Shaping a nanobody against a FadR family regulator

A lone phenylalanine sits among the aliphatic, polar and charged side chains of a largely helical site on our target, a FadR family transcriptional regulator. The binder is a nanobody.

Target sequence: MSRPAPAASRRATTADQIKDYILTQGLRPGDVLPTETELCESLGVSRSSVREAIRTLSTLDIVEVRHGRGTFVGNMSLDAMVESLIFRGVLIPGDDLDALREVVEVRQALDMSMAQRIVDGMRGTTDPALHALVDEMVVSARKGETFPKQDRHFHAGLPRHVNNSLVGQLVTAFWDVHTAVMLRLGLSLPKDLEQAAQAHGDMLRAAEAGDVEAFRAAVVDHYAPLQRALDEAQPARRAHGGAAHGGGTGTGLAGSGAEATR

Starting nanobody: EVQLVESGGGLVQPGGSLRLSCTASGMIPGIRYTGWYRQAPGNQRELAATIVRSWLKVYADSVKGRFTISRDKNTVYLQMNSLKPEDTAVYYCHLRARSSDGDLDDYWGQGTQVTVSS

Predicted structure:
Amino acid sequence: MSRPAPAASRRATTADQIKDYILTQGLRPGDVLPTETELCESLGVSRSSVREAIRTLSTLDIVEVRHGRGTFVGNMSLDAMVESLIFRGVLIPGDDLDALREVVEVRQALDMSMAQRIVDGMRGTTDPALHALVDEMVVSARKGETFPKQDRHFHAGLPRHVNNSLVGQLVTAFWDVHTAVMLRLGLSLPKDLEQAAQAHGDMLRAAEAGDVEAFRAAVVDHYAPLQRALDEAQPARRAHGGAAHGGGTGTGLAGSGAEATR
Amino acid sequence: EVQLVESGGGLVQPGGSLRLSCTASGMIPGIRYTGWYRQAPGNQRELAATIVRSWLKVYADSVKGRFTISRDKNTVYLQMNSLKPEDTAVYYCHLRARSSDGDLDDYWGQGTQVTVSS
Repeated sequence: MSRPAPAASRRATTADQIKDYILTQGLRPGDVLPTETELCESLGVSRSSVREAIRTLSTLDIVEVRHGRGTFVGNMSLDAMVESLIFRGVLIPGDDLDALREVVEVRQALDMSMAQRIVDGMRGTTDPALHALVDEMVVSARKGETFPKQDRHFHAGLPRHVNNSLVGQLVTAFWDVHTAVMLRLGLSLPKDLEQAAQAHGDMLRAAEAGDVEAFRAAVVDHYAPLQRALDEAQPARRAHGGAAHGGGTGTGLAGSGAEATR
Repeated sequence: EVQLVESGGGLVQPGGSLRLSCTASGMIPGIRYTGWYRQAPGNQRELAATIVRSWLKVYADSVKGRFTISRDKNTVYLQMNSLKPEDTAVYYCHLRARSSDGDLDDYWGQGTQVTVSS
């Protein structure tokens, strides 16, 4: 015979109870969760509480709703962090440039911190998939086209040689933040797309050659054009933006693909 | 198999208005970008307007203040006001989605012609 708990609302406990269930049962990404009905019964909570909890956990990718198939343990992606960082980067009009600078600094720091470990994993080998991405970027660049899919895959591919899967998730997360904030700014990199594409090849070749210092130099060269553009924009923005209340409505986008190519 | 169906293009006088719409024919999970690109003859395809992650609206400088992007359920709209001859182009509906594998997939419509001339 159980006594009823004190009449206290446990508003956050349904989501916490689902997380505890996942941990206690040793469930892994892709494993199926009990149905809403089963969760209601086992947790002693209303259907609306379960639905609310699932929605919250789904936003965090702790669970995944597959329509018509049920609810599953999610992949723990950093997507909610990306959402928050993009919002942070555009929250205050005129601060987008500072936000992009911060993102670029983190991206460069991640690439630099991985340098020795990437090179150790790749020296004396050839990675055909990464070479194919570089070749595709060069082909696109020669047509005057950007290469965001190949760029993202390249940056995701290098960390695979580091025995730390979270680093790879962070690299792609900050690439996604960079791309969104860059698009908002309308800041275009110099028209030398072929040089931008080739910078990726320089990183790859240095890693395969076992040359850590060449790899580090290639990372610096990879980010330098954007950092110079940001430095040039910062003084001009301070000179004009100090009057506050910016320009007209909408964003200050250039009329071209402002999509990041890094 | 996802198809994007555009409508609303046509011929209009300078200063006129058009409203483009695009409806996806299937469910695409993981949508990150929904918007419109345009391509004039002899030019590269360029952004006109997009909605990033369902809330951040981004416009090209050339259309800022004249175009408004919006979304209602499964349809994305581009309201184009104060049209100029320079806006003459084929307008393509665009979706970019991230699959569960983390891949970045782009989906394009067939394009709808917008012609602004006297």

All structures and binding effects here are computed rather than measured, and may be mistaken. Numbering is sequential along each chain, and every mutation is in the binder.

At the start, the binder's W55, in CDR2, lies against that phenylalanine, the target's F87, and hydrogen-bonds to E83. The binder's L56 and V58 reach the target's V90, L183 and R184. This design is our first running best.

Would we order V52I+G102V? In CDR2, V52 grazes the target's A180 and L183; in CDR3, G102 makes a backbone hydrogen bond to the target's R152.

Result: Predicted binding improves, and this becomes the running best. In a shifted pose, I52 rests against A180 and L183, while V102 keeps the bond and adds the target's H153 and A156. Extra nonpolar contact probably helps, though we cannot apportion the credit.

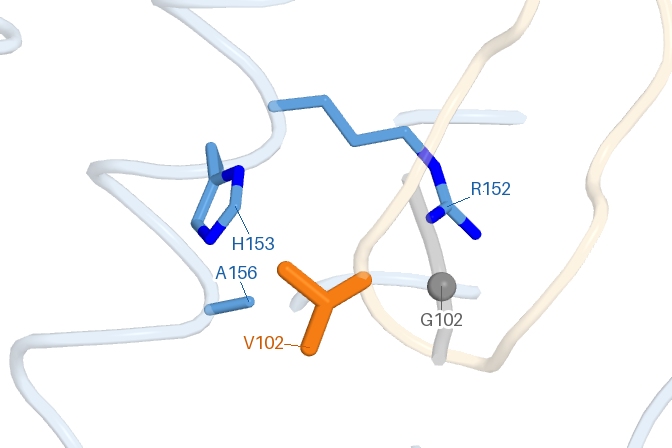
G102V near the target's R152, H153 and A156, with the old binder overlaid on the new pose, old residue gray, new orange and target blue. Only one of the repeated predictions is pictured each time, with dashes for its possible hydrogen bonds; a bond that most other predictions lack is treated as absent in the text.

What does I52D+R98W do to affinity? I52 touches the target's A180 and L183; R98, in CDR3, lies against the target's R152 and forms salt bridges with D79 and D176.

Result: It lowers predicted affinity sharply. No reliable pose emerges. Putting charge against a nonpolar patch and removing salt bridges are both plausible causes.

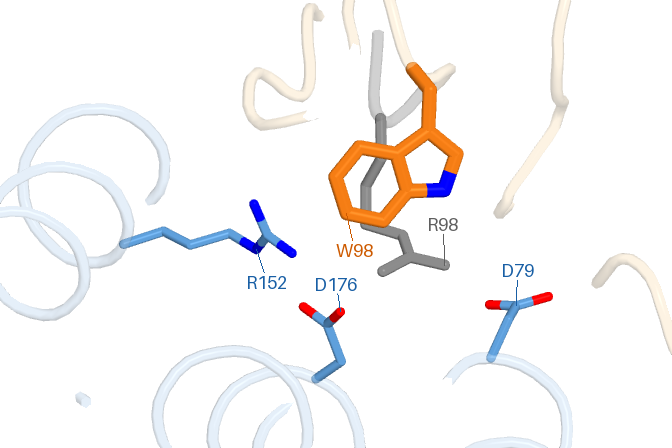
R98W overlaid on the earlier pose, with the target's D79, R152 and D176.

Would V58T+L104Y bind more weakly or more strongly? V58 meets the target's R184, and L104, in CDR3, meets the target's P148, K149, R152 and W175.

Result: More weakly, the prediction says. T58 still meets R184, but Y104 retains only R152. The ring may fit poorly where leucine sat, though the more polar threonine could also contribute.

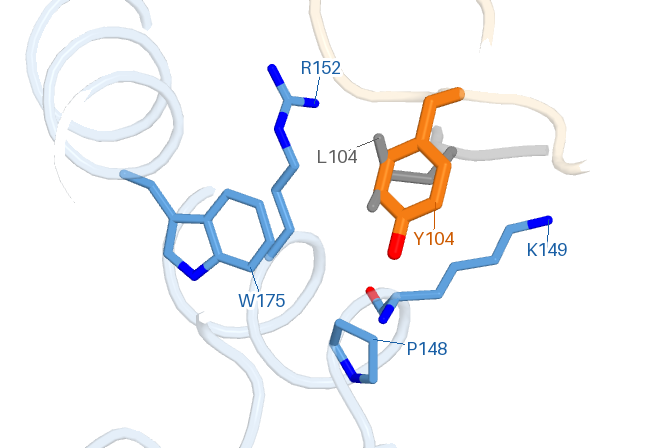
L104Y with the target's P148, K149, R152 and W175.

Does V102I make the binder attach better? V102 bonds through its backbone to the target's R152 and touches H153 and A156.

Result: No, it is modelled to attach about as before, so valine stays. Isoleucine makes the same contacts; its extra carbon apparently adds little.

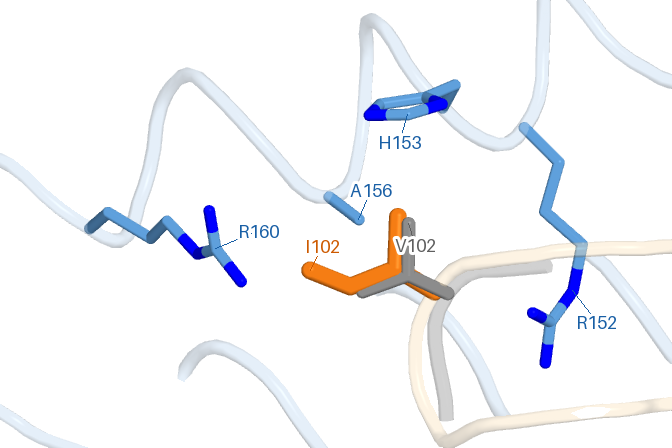
V102I with the target's R152, H153, A156 and R160.

How well does R98N+L104V bind? R98 pairs with the target's D79 and D176, and L104 lies among the target's P148, K149, R152 and W175.

Result: Less well than the running best, by prediction. The pose moves, N98 finds no lasting partner, and V104 keeps only R152. Lost charge pairing, shorter reach or both may be responsible.

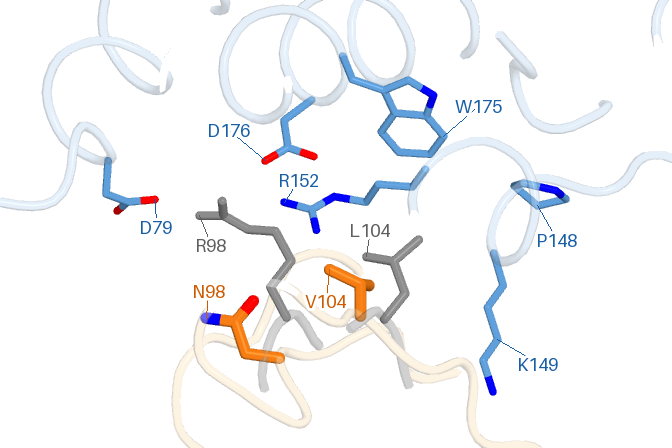
R98N+L104V with the target's D79, P148, K149, R152, W175 and D176.

Is R32K+I52L one to order? R32, in CDR1, forms a salt bridge with the target's D79, while I52 contacts the target's A180 and L183.

Result: Predicted binding drops. K32 preserves the bridge, but L52 loses L183, and the binder's Y33 loses its hydrogen bond to the target's A180 backbone. Side-chain branching at 52 may matter, although this pair cannot establish that.

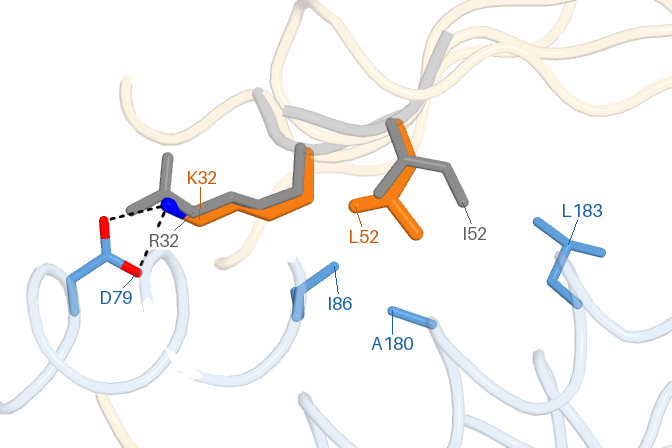
R32K+I52L with the target's D79, I86, A180 and L183.

What happens to affinity with G30H? G30, in CDR1, has no consistent contact with the target.

Result: Computed affinity is essentially unchanged, and we keep glycine. Histidine finds no stable partner either.

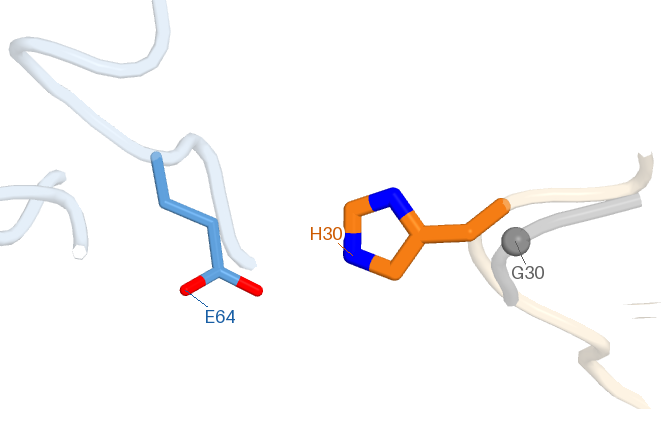
G30H with the target's E64.

Is T50D a weaker or a stronger binder? T50, in CDR2, only brushes the target's L183.

Result: Weaker, as modelled. D50 skims L183 and the target's R262; the pose shifts and the binder's Y33 loses its backbone partner, A180. A carboxylate beside leucine probably sheds water without adequate compensation.

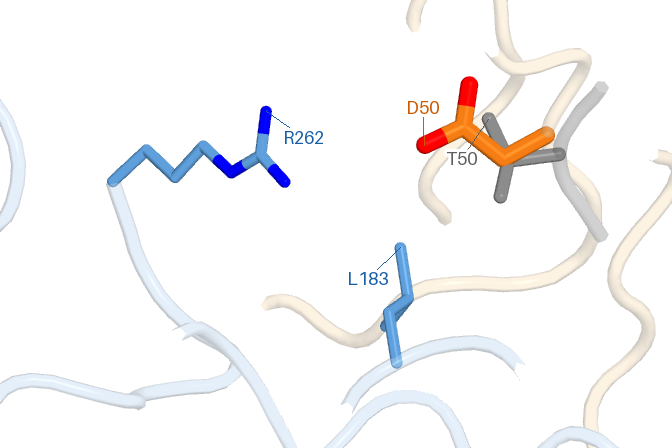
T50D with the target's L183 and R262.

Will the binder attach better after R96Q? R96, in CDR3, touches the target's P148 and forms a salt bridge with E259.

Result: No, predicted attachment is about the same, and arginine stays. Q96 makes no lasting contact, and the binder's R32 switches from the target's D79 to D176 and T179. The bridge to E259 seems dispensable.

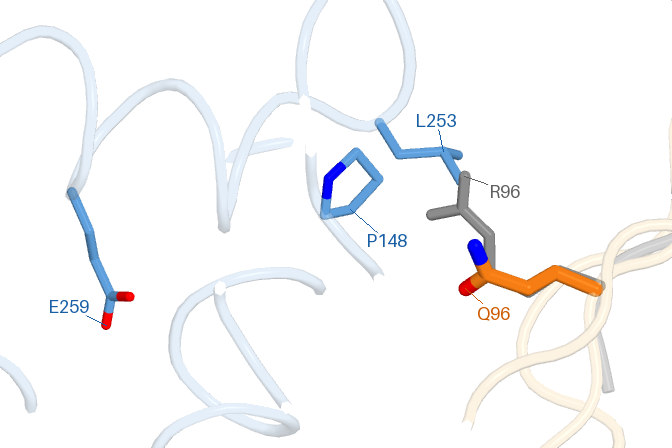
R96Q with the target's P148, L253 and E259.

How well does it bind with R96Y, replacing that same partner of the target's P148 and E259?

Result: It is expected to bind less well. Y96 merely grazes the target's R152, and the binder's R98 and D101 lose their contacts with that arginine. Since glutamine is tolerated, a bulky ring disturbing CDR3 is a likelier cause than lost charge.

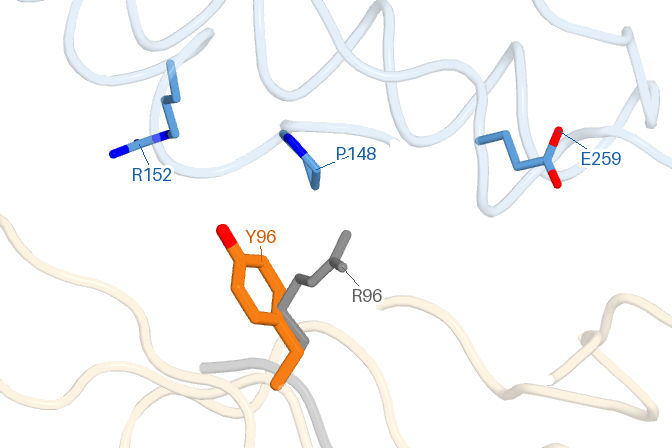
R96Y with the target's P148, R152 and E259.

Should we order R53F? R53, in CDR2, forms salt bridges with the target's D79 and E83, lies along E83 and hydrogen-bonds to the D79 backbone.

Result: Predicted binding improves, giving a new running best. F53 settles against the target's V82, E83 and I86. The pose shifts: the binder's Y33 leaves A180 and L183, while R32 gains a bridge to the target's D176. Covering nonpolar helix surface plausibly outweighs the old salt bridges, which must compete with water.

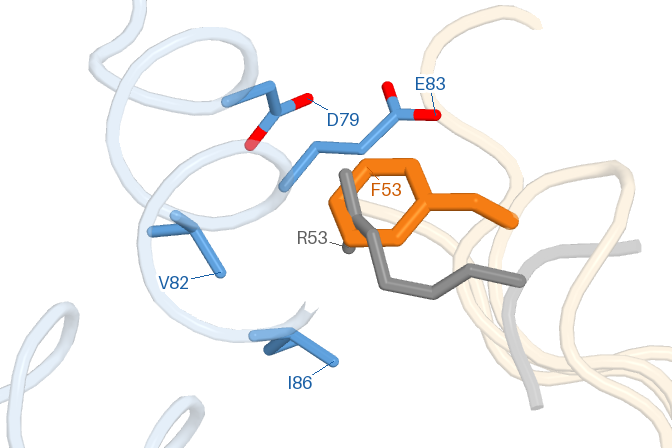
R53F with the target's D79, V82, E83 and I86.

What does G30H+K57L do to affinity? G30 now grazes the target's D79, and K57, in CDR2, brushes the target's R184.

Result: It leaves predicted affinity about level, and neither mutation is kept. In an altered pose, H30 meets the target's E64 and L57 makes a backbone hydrogen bond to R184, without evident benefit.

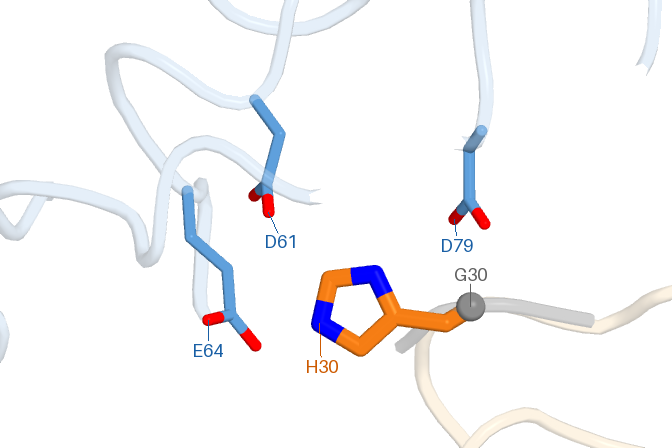
G30H with the target's D61, E64 and D79.

Would R32H weaken or strengthen binding? R32 bridges to the target's D79 and D176.

Result: Neither; the predictions are roughly equal, so R32 remains. As the pose adjusts, H32 rests against D79 and hydrogen-bonds to it. A polar contact apparently suffices here.

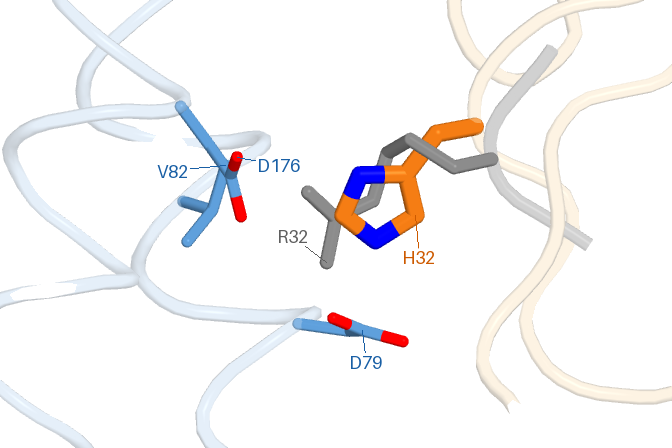
R32H with the target's D79, V82 and D176.

Does the binder attach better with I52F? I52 currently rests on the target's A180.

Result: No, it is predicted to attach far less well. F52 still touches A180, but the pose moves and the binder's L56 loses the target's V90. The ring is probably too large for this spot.

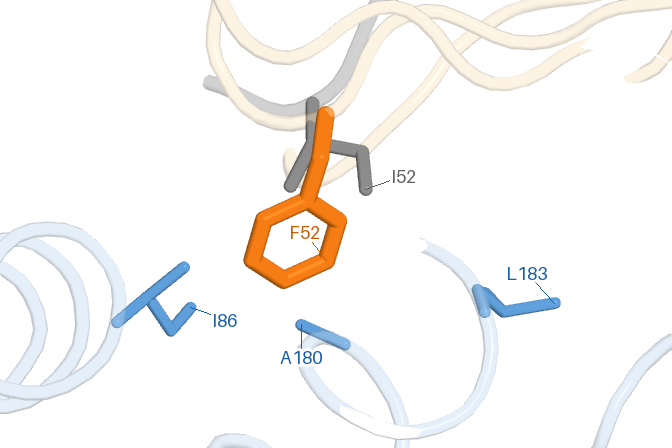
I52F with the target's I86, A180 and L183.

How well does G30H alone bind in this background, where G30 skims the target's D79?

Result: About as well as before, by computation, and glycine stays. H30 only brushes the target's D61, E64 and D79, suggesting a position at the rim.

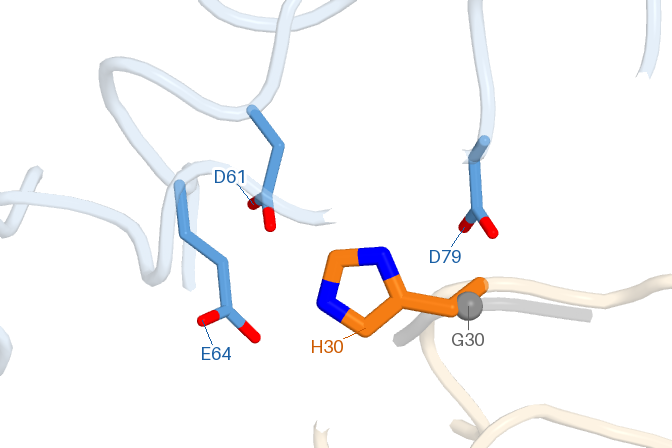
G30H with the target's D61, E64 and D79.

Would we order D101P? D101, in CDR3, lies against the target's Q169.

Result: Predicted binding is about the same, so aspartate is retained. Proline also meets Q169, implying that this contact needs no charge.

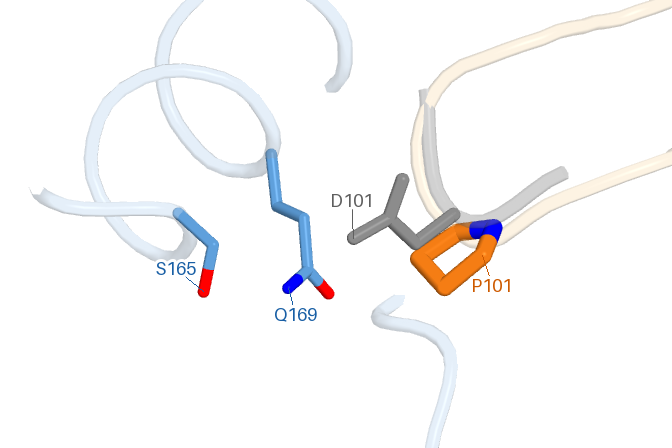
D101P with the target's S165 and Q169.

What does K57L alone do to affinity? K57 makes only glancing contact with the target's R184.

Result: Modelled affinity holds steady, and lysine stays. L57 bonds to R184 through its backbone, so the side chain itself probably matters little.

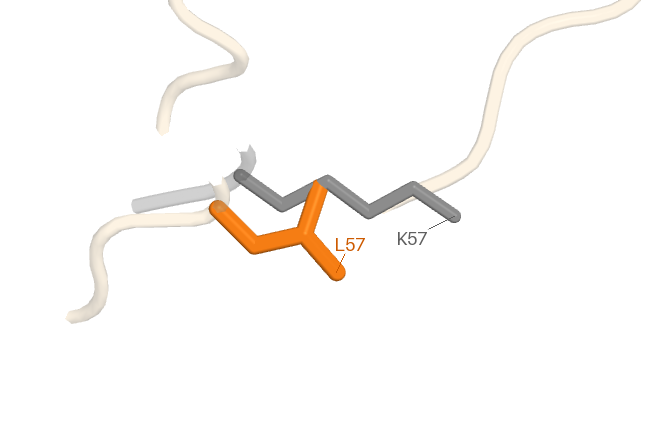
K57L, with no target residue close enough to be drawn.

The best design overall is V52I+R53F+G102V, predicted to bind far better than the start, with a confidently modelled interface.

Final nanobody: EVQLVESGGGLVQPGGSLRLSCTASGMIPGIRYTGWYRQAPGNQRELAATIIFSWLKVYADSVKGRFTISRDKNTVYLQMNSLKPEDTAVYYCHLRARSSDVDLDDYWGQGTQVTVSS

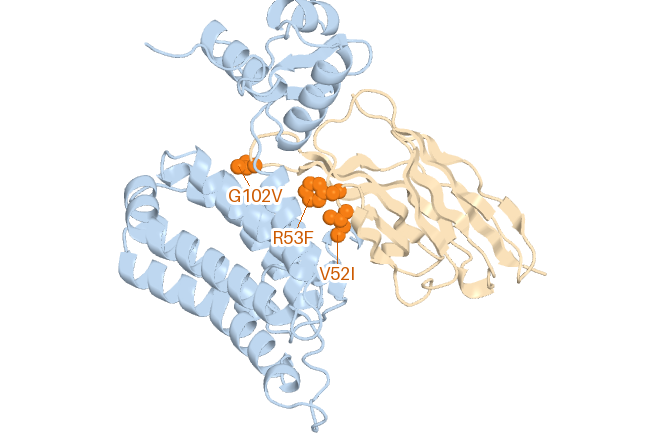
The final complex, target pale blue and binder pale orange, with side chains that differ from the start as orange spheres.

So what does this target want? The predictions favor a nonpolar CDR2 surface: phenylalanine at binder position 53 against the target's V82, E83 and I86, and isoleucine at 52 against A180. The binder's W55, L56 and V58 extend this over the target's F87, V90, L183 and R184, though their individual worth is untested.

Around that core, the predictions favor valine or isoleucine at binder position 102, its backbone bonded to the target's R152, and arginine or histidine at 32, facing the target's D79. The binder's R98, also paired with D79, and L104, against R152, are sensible to keep, although they change only in double mutants. Binder positions 30, 57 and 101 tolerate the replacements tried.

The predictions argue against aspartate at binder position 50, aromatic bulk at 52 or 96 and, less certainly, charge at 52.